Nanobody variants against a bacterial response regulator receiver protein

The target is a bacterial response regulator receiver protein, and the sequence used here may be a single domain of it. The binding site spans an exposed strand, the neighboring loops and helical surface, and it mixes hydrophobic side chains with charged ones.

Target sequence: MKIVTFCNIDEKLLDSSFTVESYEETSGEADIAIIDINSIFDFEENKATSCKAKYVSIAVLDDQDDYDAFKNFGIDAWIKHEDLSKINELITVLNKRFLS

Starting nanobody (VHH) sequence: EVQLVESGGGVVQPGGSLRLSCAASGFTFSSYGMSWVRQAPGKGPEWVSSISDSGSMQLYADSVKGRFTISRDNSKNTLYLQMNSLRPEDTALYYCARDDLPIGGGEYDVSSQGTLVTVSS

Structure prediction before any mutation:
């Protein structure tokens, strides 16, 4: 599974079996994109070259449930910064719902 | 006894909004992920959205993302679905379900009977 990041995330939180690349350095074909409020426009500009046609987006919130900032950009899943320790559980559910 | 009772369905014009509620009783609501599922006439069930036990994680089907918002109030044992920019293809029986995983996305072990949403001009 390949993950592309548009924001800083501690890669130690991610399962070591995942391939993790920054959107600026990716070889493309990512299954999952991780974004935050500061990177949503970079994501919109680069998603076609960074991601597979069938991919999943995860938005990371900074201690807020700011749905309005993200709702018009078609984000599949949302997670708070404080819950990033659970990101692998979220990825498992998303893989089941969207990618498998 | 575990119960889920939904409300808020009705008839609305295209582009309109509705808010569905699902009242839970008989279990520790805050310990479970919850989902909304819909079934259009003559079709099978379609998953709509899921929310984790604390509400910190939310998932949306492609057909509704950007238009629908799932939420919960664990102090009131209530699950919500805010539906905006409604379309005729959103017409369905909507029901809420308790997920067997705290984050959602598992199997549903309890579901409500459903409330009809009709989007028609």
């Amino acid at each position: 599974m390949k993950i592309v990041t548009f924001c800083n995330i501690d890669e130690k939180l991610l399962d070591s079996s995942f391939t993790v690349e920054s959107y600026e350095e990716t070889s493309g074909e990512a299954d999952i994109a991780i974004i935050d409020i500061n990177s949503i426009f970079d994501f919109e500009e680069n998603k076609a070259t960074s991601c597979k046609a069938k991919y999943v987006s995860i938005a990371v919130l900074d201690d807020q449930d700011d749905y309005d900032a993200f709702k018009n950009f078609g984000i599949d899943a949302w997670i708070k910064h404080e819950d990033l320790s659970k990101i692998n559980e979220l990825i498992t559910v998303l893989n089941k719902r969207f990618l498998s | 006894e575990v119960q889920l009772v939904e409300s808020g369905g009705g008839v609305v014009q295209p582009g309109g909004s509705l808010r569905l509620s699902c009242a839970a009783s008989g279990f520790t609501f805050s310990s479970y992920g919850m989902s909304w599922v819909r079934q259009a006439p003559g079709k099978g069930p379609e998953w709509v959205s899921s929310i984790s036990d604390s509400g910190s994680m939310q998932l949306y089907a492609d057909s509704v993302k950007g238009r629908f918002t799932i939420s919960r109030d664990n102090s009131k044992n209530t699950l919500y679905l805010q539906m905006n920019s409604l379309r005729p293809e959103d017409t369905a029986l909507y029901y809420c379900a308790r997920d067997d995983l705290p984050i959602g996305g598992g199997e549903y072990d309890v579901s409500s009977q459903g409330t009809l949403v009709t989007v028609s001009s």

All structures and binding outcomes here are computed predictions, and none has been measured in a laboratory. Residues are numbered sequentially along each chain, without an antibody numbering scheme.

In the starting model, binder Ser56, Gln58 and Tyr60 form backbone hydrogen bonds with target Lys80, Trp78 and Asp76, respectively. Binder Trp47, Leu59, Ile103 and Tyr108 meet the helical stretch from target Leu90 to Phe98. Each variant is made from the running best, initially this starting design, and compared with it.

1. Does Ile103 to Phe reduce how well the binder holds onto the target? Yes, the predicted hold is reduced. Binder Ile103, in the CDR3 loop, rests against target Leu90. With Phe there, the binder cannot be placed reliably, so there are no new contacts to interpret. The rigid ring may be too bulky for a spot that accommodates an aliphatic side chain. Ile103 stays.

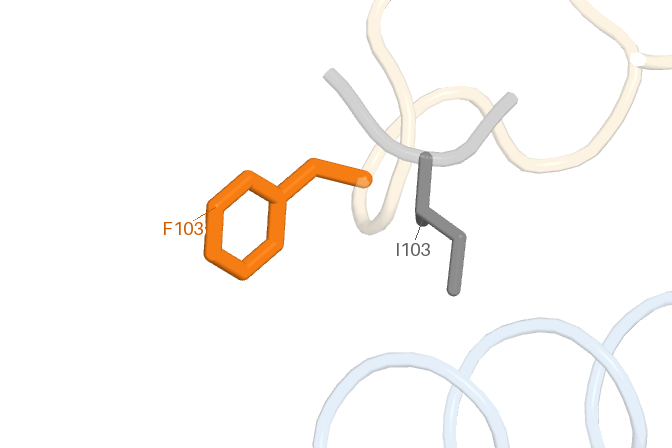
Ile103 to Phe is shown with the old binder laid onto the new pose, the old side chain gray and the new one orange; target residues, blue in close-ups, are too distant to appear here. Dashes in these pictures mark polar contacts in a single prediction; the discussion ignores those that don't recur across predictions.

2. Does the variant with Met57 to Ile and Ile103 to Leu bind better or worse than the running best? Neither; predicted binding is about the same. In CDR2, binder Ile57 keeps methionine's contacts with target Ile79 and Lys86 and adds Leu90. Meanwhile, binder residue 103 shifts from target Leu90 to Glu89. The mutations could be individually neutral or could offset each other, and the pair is not carried forward.

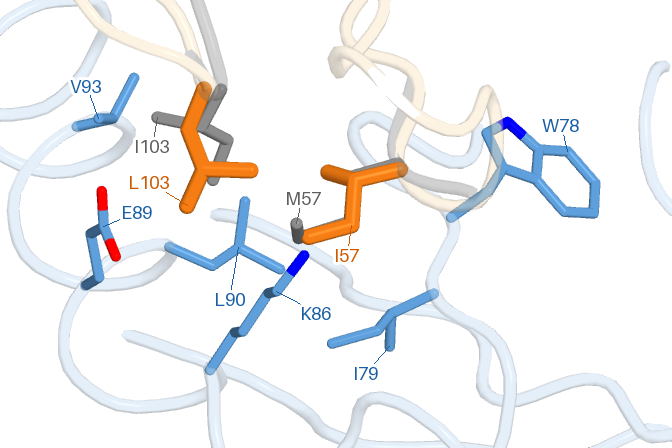
Met57 to Ile and Ile103 to Leu are shown with target Ile79, Lys86, Glu89 and Leu90.

3. Is the Glu107 to Leu variant worth pursuing for binding? No, it is predicted to bind worse. Binder Glu107, in CDR3, only grazes target Lys96, and the Leu variant has no dependable bound arrangement. So faint a contact explains little, although the negative charge may help near a positive part of the target. Glu107 is kept.

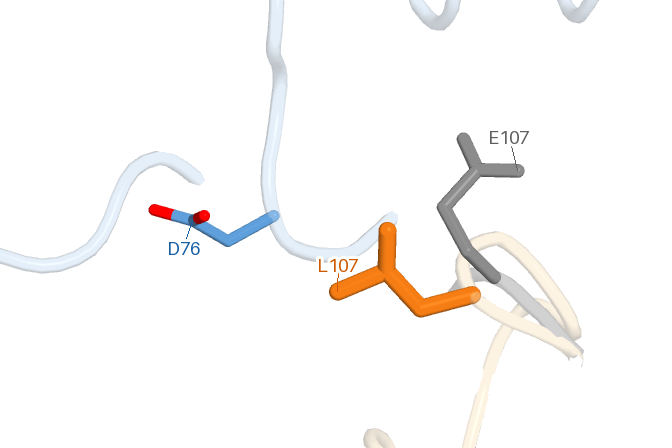
Glu107 to Leu is shown with target Asp76, the old binder laid onto the new pose.

4. Does Ser50 to Asp compromise binding relative to the running best? No, it is a predicted improvement. Binder Ser50, at the start of CDR2, hardly reaches target Arg97, whereas Asp forms a salt bridge with it. The gain probably comes from giving an oppositely charged partner to an arginine that already meets binder Trp47 and Tyr108. This variant becomes the running best.

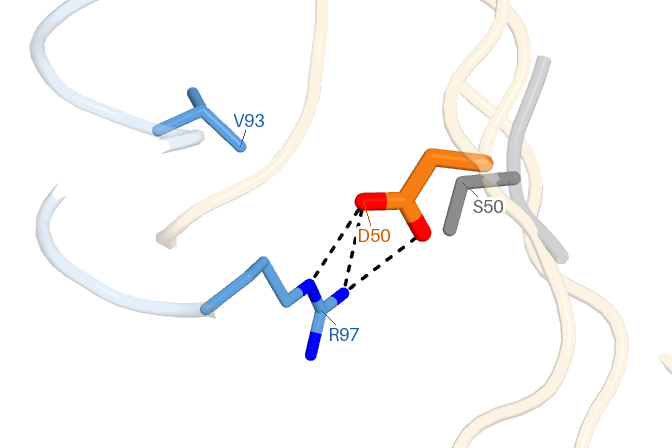
Ser50 to Asp is shown with target Val93 and Arg97.

5. Does Leu59 to Asn together with Tyr108 to Ser improve binding, or is it a liability? It is a large liability in the prediction. Binder Leu59 lies against the hydrophobic target residues Leu90, Val93 and Leu94, while binder Tyr108 hydrogen-bonds to target Arg97. The variant yields no trustworthy complex. Polar Asn seems poorly suited to that patch, and Ser is probably too short to replace Tyr, but their effects cannot be separated. Both mutations are dropped.

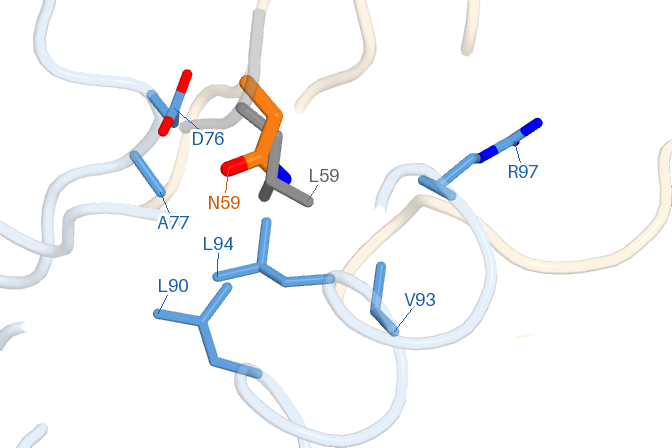
Leu59 to Asn is shown with target Ala77, Leu90, Val93 and Leu94.

6. Does Ser54 to Lys hurt or help binding to the target? It hurts predicted binding. Binder Ser54, in CDR2, has no consistent target partner. Lys makes a salt bridge with target Asp83 but also brings its positive charge close to target Lys86. That repulsion may outweigh both the bridge and a new contact between binder Ile103 and target Val93. The running best is unchanged.

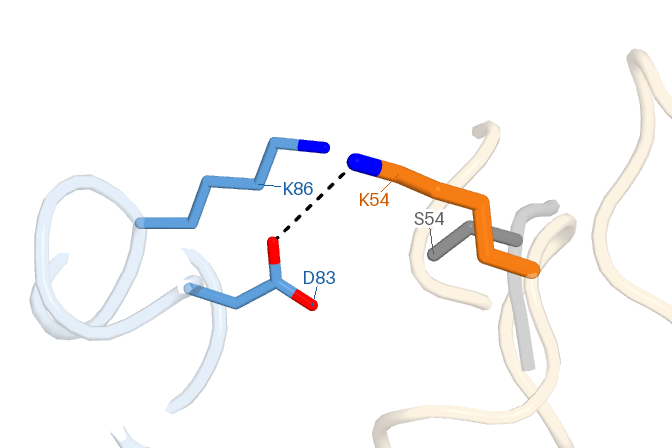
Ser54 to Lys is shown with target Asp83 and Lys86.

7. Do Ser54 to Asn and Met57 to Ile loosen the binder's hold on the target? No, the modelled hold becomes firmer. Binder Asn54 brushes target Asp83 without adding a charge. Binder Ile57 meets target Ile79, Lys86 and Leu90, as Met57 does in the running best, and binder Ile103 gains a contact with target Val93. These small shifts do not clearly explain the gain or show which mutation supplies it. Both are carried forward.

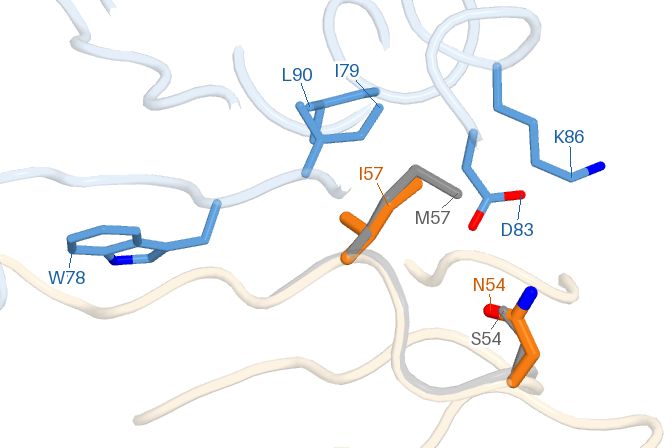
Ser54 to Asn and Met57 to Ile are shown with target Ile79, Asp83, Lys86 and Leu90.

8. Would a variant with Ile57 to Thr and Gly104 to Tyr bind better or worse than the running best? Far worse; predicted binding drops sharply. Binder Ile57 sits against target Ile79, Lys86 and Leu90, and binder Gly104 just reaches target Val93. After the mutations, the binder's placement is uncertain. Thr offers less hydrophobic surface, and Tyr may crowd the interface or restrict CDR3, so either could be responsible. Neither is kept.

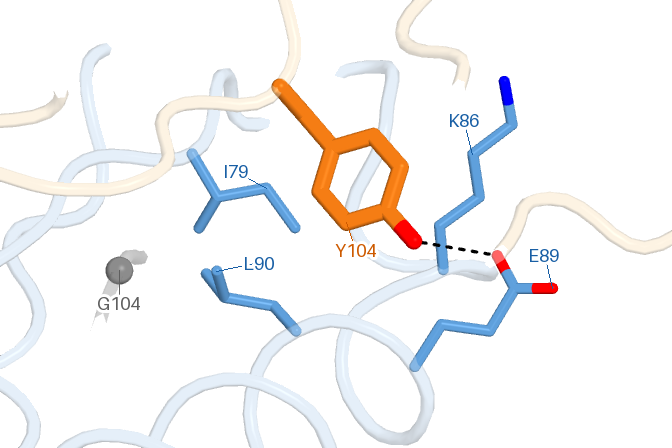
Gly104 to Tyr is shown with target Ile79, Lys86, Glu89 and Leu90, the old binder laid onto the new pose.

9. Is the Gln58 to Met variant worth pursuing for binding? Yes, it is predicted to bind better. In the running best, binder Gln58 holds target Trp78 through a backbone hydrogen bond alone. Met preserves that bond and also lies against the tryptophan. A nonpolar side chain plausibly suits the broad indole ring better than an amide does. Met58 joins the running best.

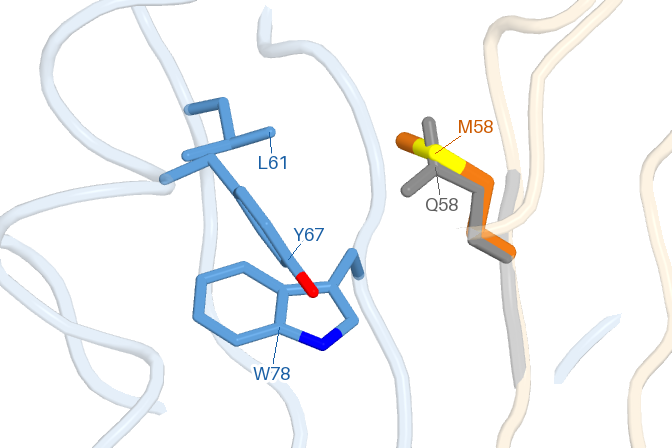
Gln58 to Met is shown with target Leu61, Tyr67 and Trp78.

10. Do Met58 to Tyr and Gly105 to Tyr compromise binding relative to the running best? Yes, they are predicted to compromise it. Binder Tyr58 keeps the interactions with target Trp78 and also reaches Tyr67. In CDR3, Tyr105 leans on target Val93 and Lys96, but glycine's backbone hydrogen bond to Lys96 disappears. Binder Leu59 also loses target Leu90. These losses may outweigh the added packing, though neither mutation is tested alone. The pair is discarded.

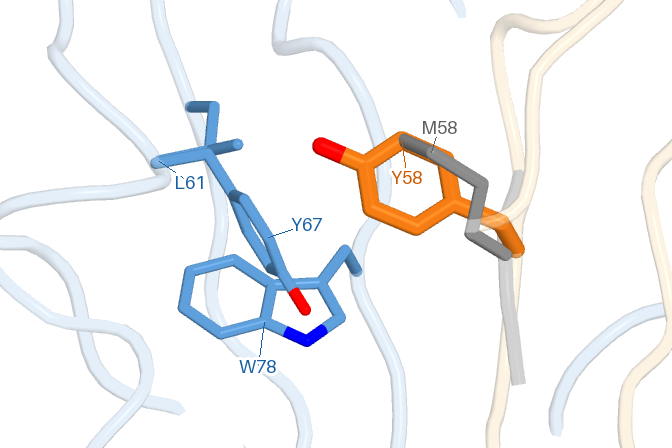
Met58 to Tyr is shown with target Leu61, Tyr67 and Trp78.

11. Does Ser56 to Leu with Met58 to Phe improve binding, or is it a liability? It improves computed binding. Binder Leu56 gives up serine's hydrogen bond to target Asp83, keeps the backbone bond to Lys80, and touches Glu82 as well as Lys80 and Asp83. Binder Phe58 retains its backbone bond and nestles against target Tyr67 and Trp78.

Elsewhere, binder Asp53 loses a salt bridge with target Lys86, and binder Leu59 loses target Leu90 and Val93. The broader packing along the strand appears to more than compensate, although the credit cannot be divided. Both mutations enter the running best.

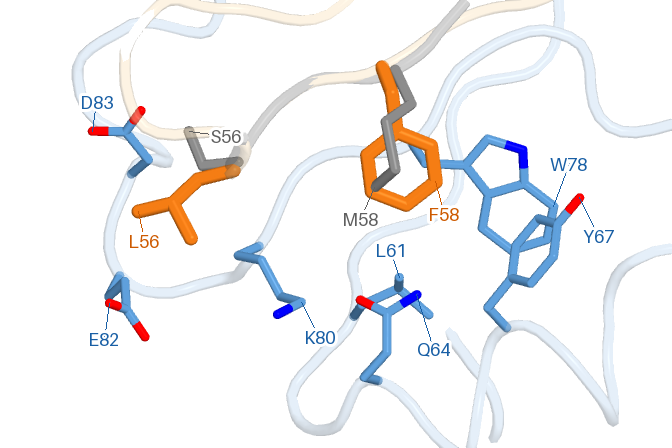
Ser56 to Leu and Met58 to Phe are shown with target Tyr67, Trp78, Lys80, Glu82 and Asp83.

12. Does Phe58 to Gln hurt or help binding? It hurts predicted binding greatly. Binder Gln58 barely meets target Trp78, losing the backbone bond and the packing against both Trp78 and Tyr67. Binder Leu56 also loses its grip on target Lys80, and binder Asn54 loses the hydrogen bond it now makes to target Asp83. Binder Leu59 does regain target Val93, but the spreading losses suggest that Phe58 anchors this whole segment. Phe58 stays.

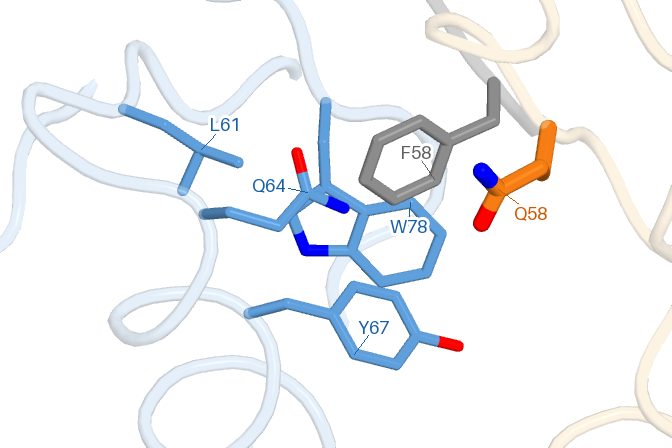
Phe58 to Gln is shown with target Leu61, Gln64, Tyr67 and Trp78.

13. Do Leu59 to Tyr and Gly105 to Ser reduce the binder's hold? No, the predicted hold is essentially unaffected. Binder Leu59 now contacts only target Ala77, and Tyr adds Leu90, Val93 and Leu94. Binder Ser105 keeps the backbone hydrogen bond to target Lys96 and touches Val93. However, binder Thr69 loses its hydrogen bond to target Tyr67, which may offset the extra packing. The running best stands.

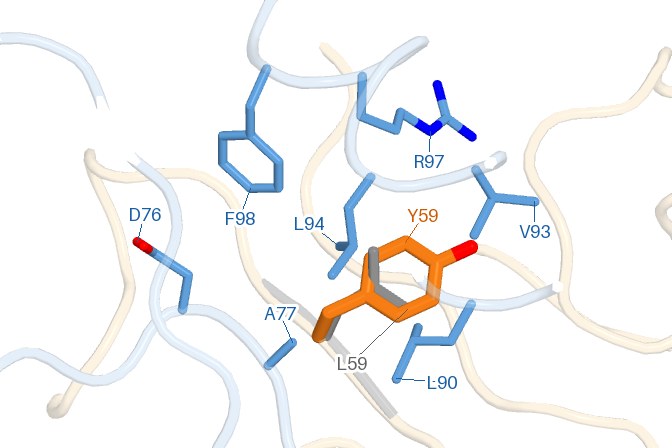
Leu59 to Tyr is shown with target Ala77, Leu90, Val93 and Leu94.

14. Does the Ser35 to Arg variant bind better or worse than the running best? Worse; computed binding drops. Binder Ser35, at the end of CDR1, makes only glancing contact with target Arg97. The new Arg puts another positive charge beside that residue, and binder Tyr108 loses its hydrogen bond to it. Repulsion, perhaps with crowding, is the likely cause. Ser35 is retained.

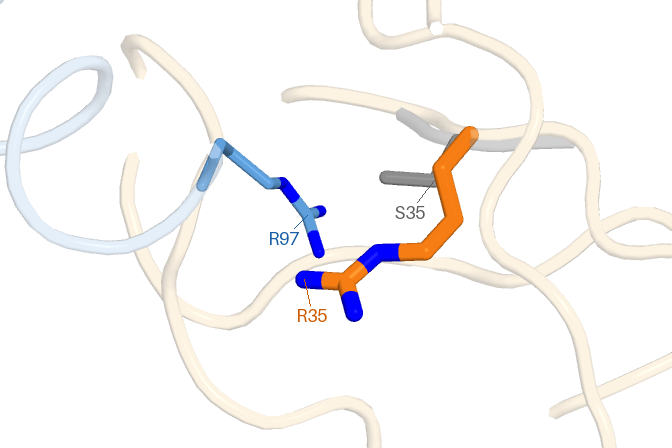
Ser35 to Arg is shown with target Arg97.

15. Is the variant with Asp50 to Ser and Phe58 to Gln worth pursuing for binding? No, it is expected to bind far worse. It removes the binder's salt bridge to target Arg97 and the ring that meets target Tyr67 and Trp78, and no reliable complex emerges. This agrees with the single mutations, which favor Asp over Ser at position 50 and Phe over Gln at position 58. Asp50 and Phe58 remain.

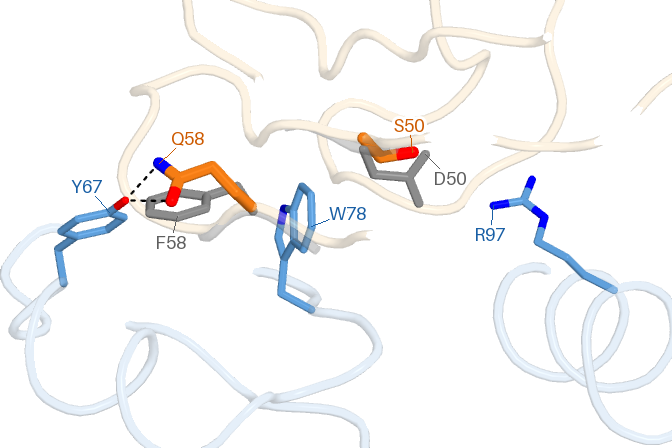
Asp50 to Ser and Phe58 to Gln are shown with target Tyr67, Trp78 and Arg97, the old binder laid onto the new pose.

16. Do Leu56 to Val and Ile57 to Gln compromise binding relative to the running best? Yes, severely, according to the prediction. Binder Leu56 lies along target Lys80, Glu82 and Asp83, while binder Ile57 covers target Ile79, Lys86 and Leu90. The variant cannot be positioned with confidence. Val has a shorter reach, and Gln brings a polar amide to a largely hydrophobic spot, so either might unsettle the backbone pairing. Neither is adopted.

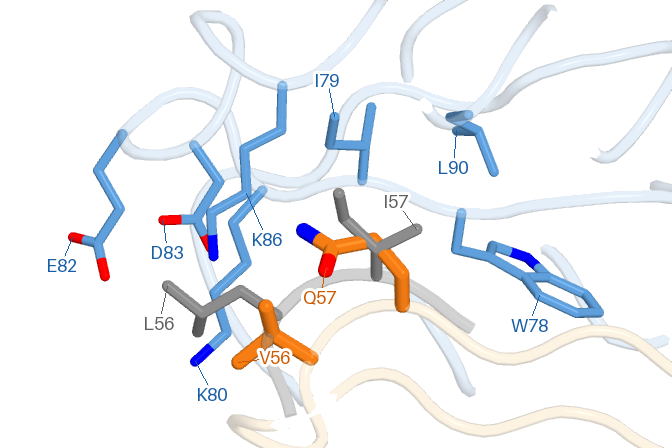
Leu56 to Val and Ile57 to Gln are shown with target Ile79, Lys80, Glu82, Asp83, Lys86 and Leu90.

17. Does Asn54 to Tyr with Leu56 to Lys improve binding, or is it a liability? It is a predicted liability. Binder Tyr54 loses asparagine's hydrogen bond to target Asp83 and finds no lasting replacement. Binder Lys56 keeps leucine's contacts and adds a salt bridge with target Glu82. That bridge may be too weak to repay the lost bond, but the paired mutations leave the cause open. The running best is retained.

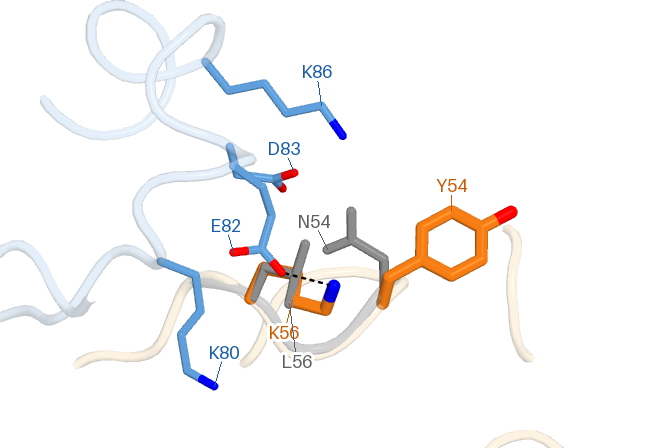
Asn54 to Tyr and Leu56 to Lys are shown with target Lys80, Glu82, Asp83 and Lys86.

The best design overall is variant 11, which differs from the start by Ser50 to Asp, Ser54 to Asn, Ser56 to Leu, Met57 to Ile and Gln58 to Phe. It is predicted to bind far better than the starting design, and its interface is modelled with confidence.

Final nanobody sequence: EVQLVESGGGVVQPGGSLRLSCAASGFTFSSYGMSWVRQAPGKGPEWVSDISDNGLIFLYADSVKGRFTISRDNSKNTLYLQMNSLRPEDTALYYCARDDLPIGGGEYDVSSQGTLVTVSS

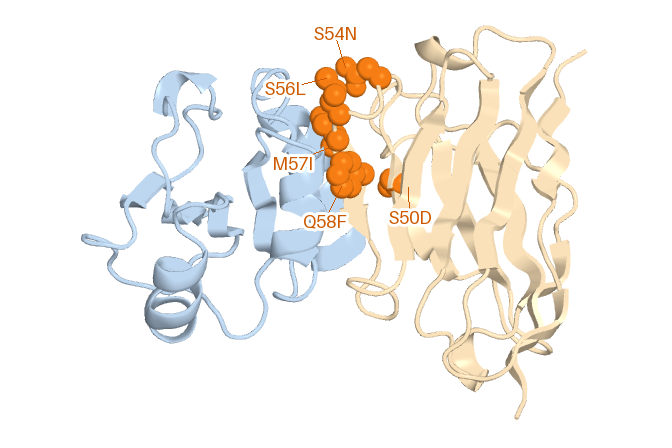
The whole final complex is shown with the target pale blue, the binder pale orange and the side chains that differ from the start as orange spheres.

For this target, the predictions favor a binder whose residues 56, 58 and 60 pair backbone to backbone with target Lys80, Trp78 and Asp76, supported by hydrophobic side chains. The clearest preferences are a nonpolar residue at binder position 58, where Phe meets target Tyr67 and Trp78, and Asp at position 50, which joins binder Trp47 and Tyr108 around target Arg97. Binder Leu56, Ile57 and the small, neutral Asn54 are also favored, although their support comes from paired mutations. Position 59 appears to accept either Leu or Tyr.

The predictions disfavor positive charge at binder position 35 or 54, near target Arg97 and Lys86 respectively, as well as Phe at 103 and Leu in place of Glu107. Paired mutations also caution against Thr or Gln at 57, Asn at 59, Ser at 108, and Tyr in place of Gly104 or Gly105. Extra packing or a new salt bridge does not by itself improve predicted binding, so each is best weighed against nearby charges and the hydrogen bonds it displaces.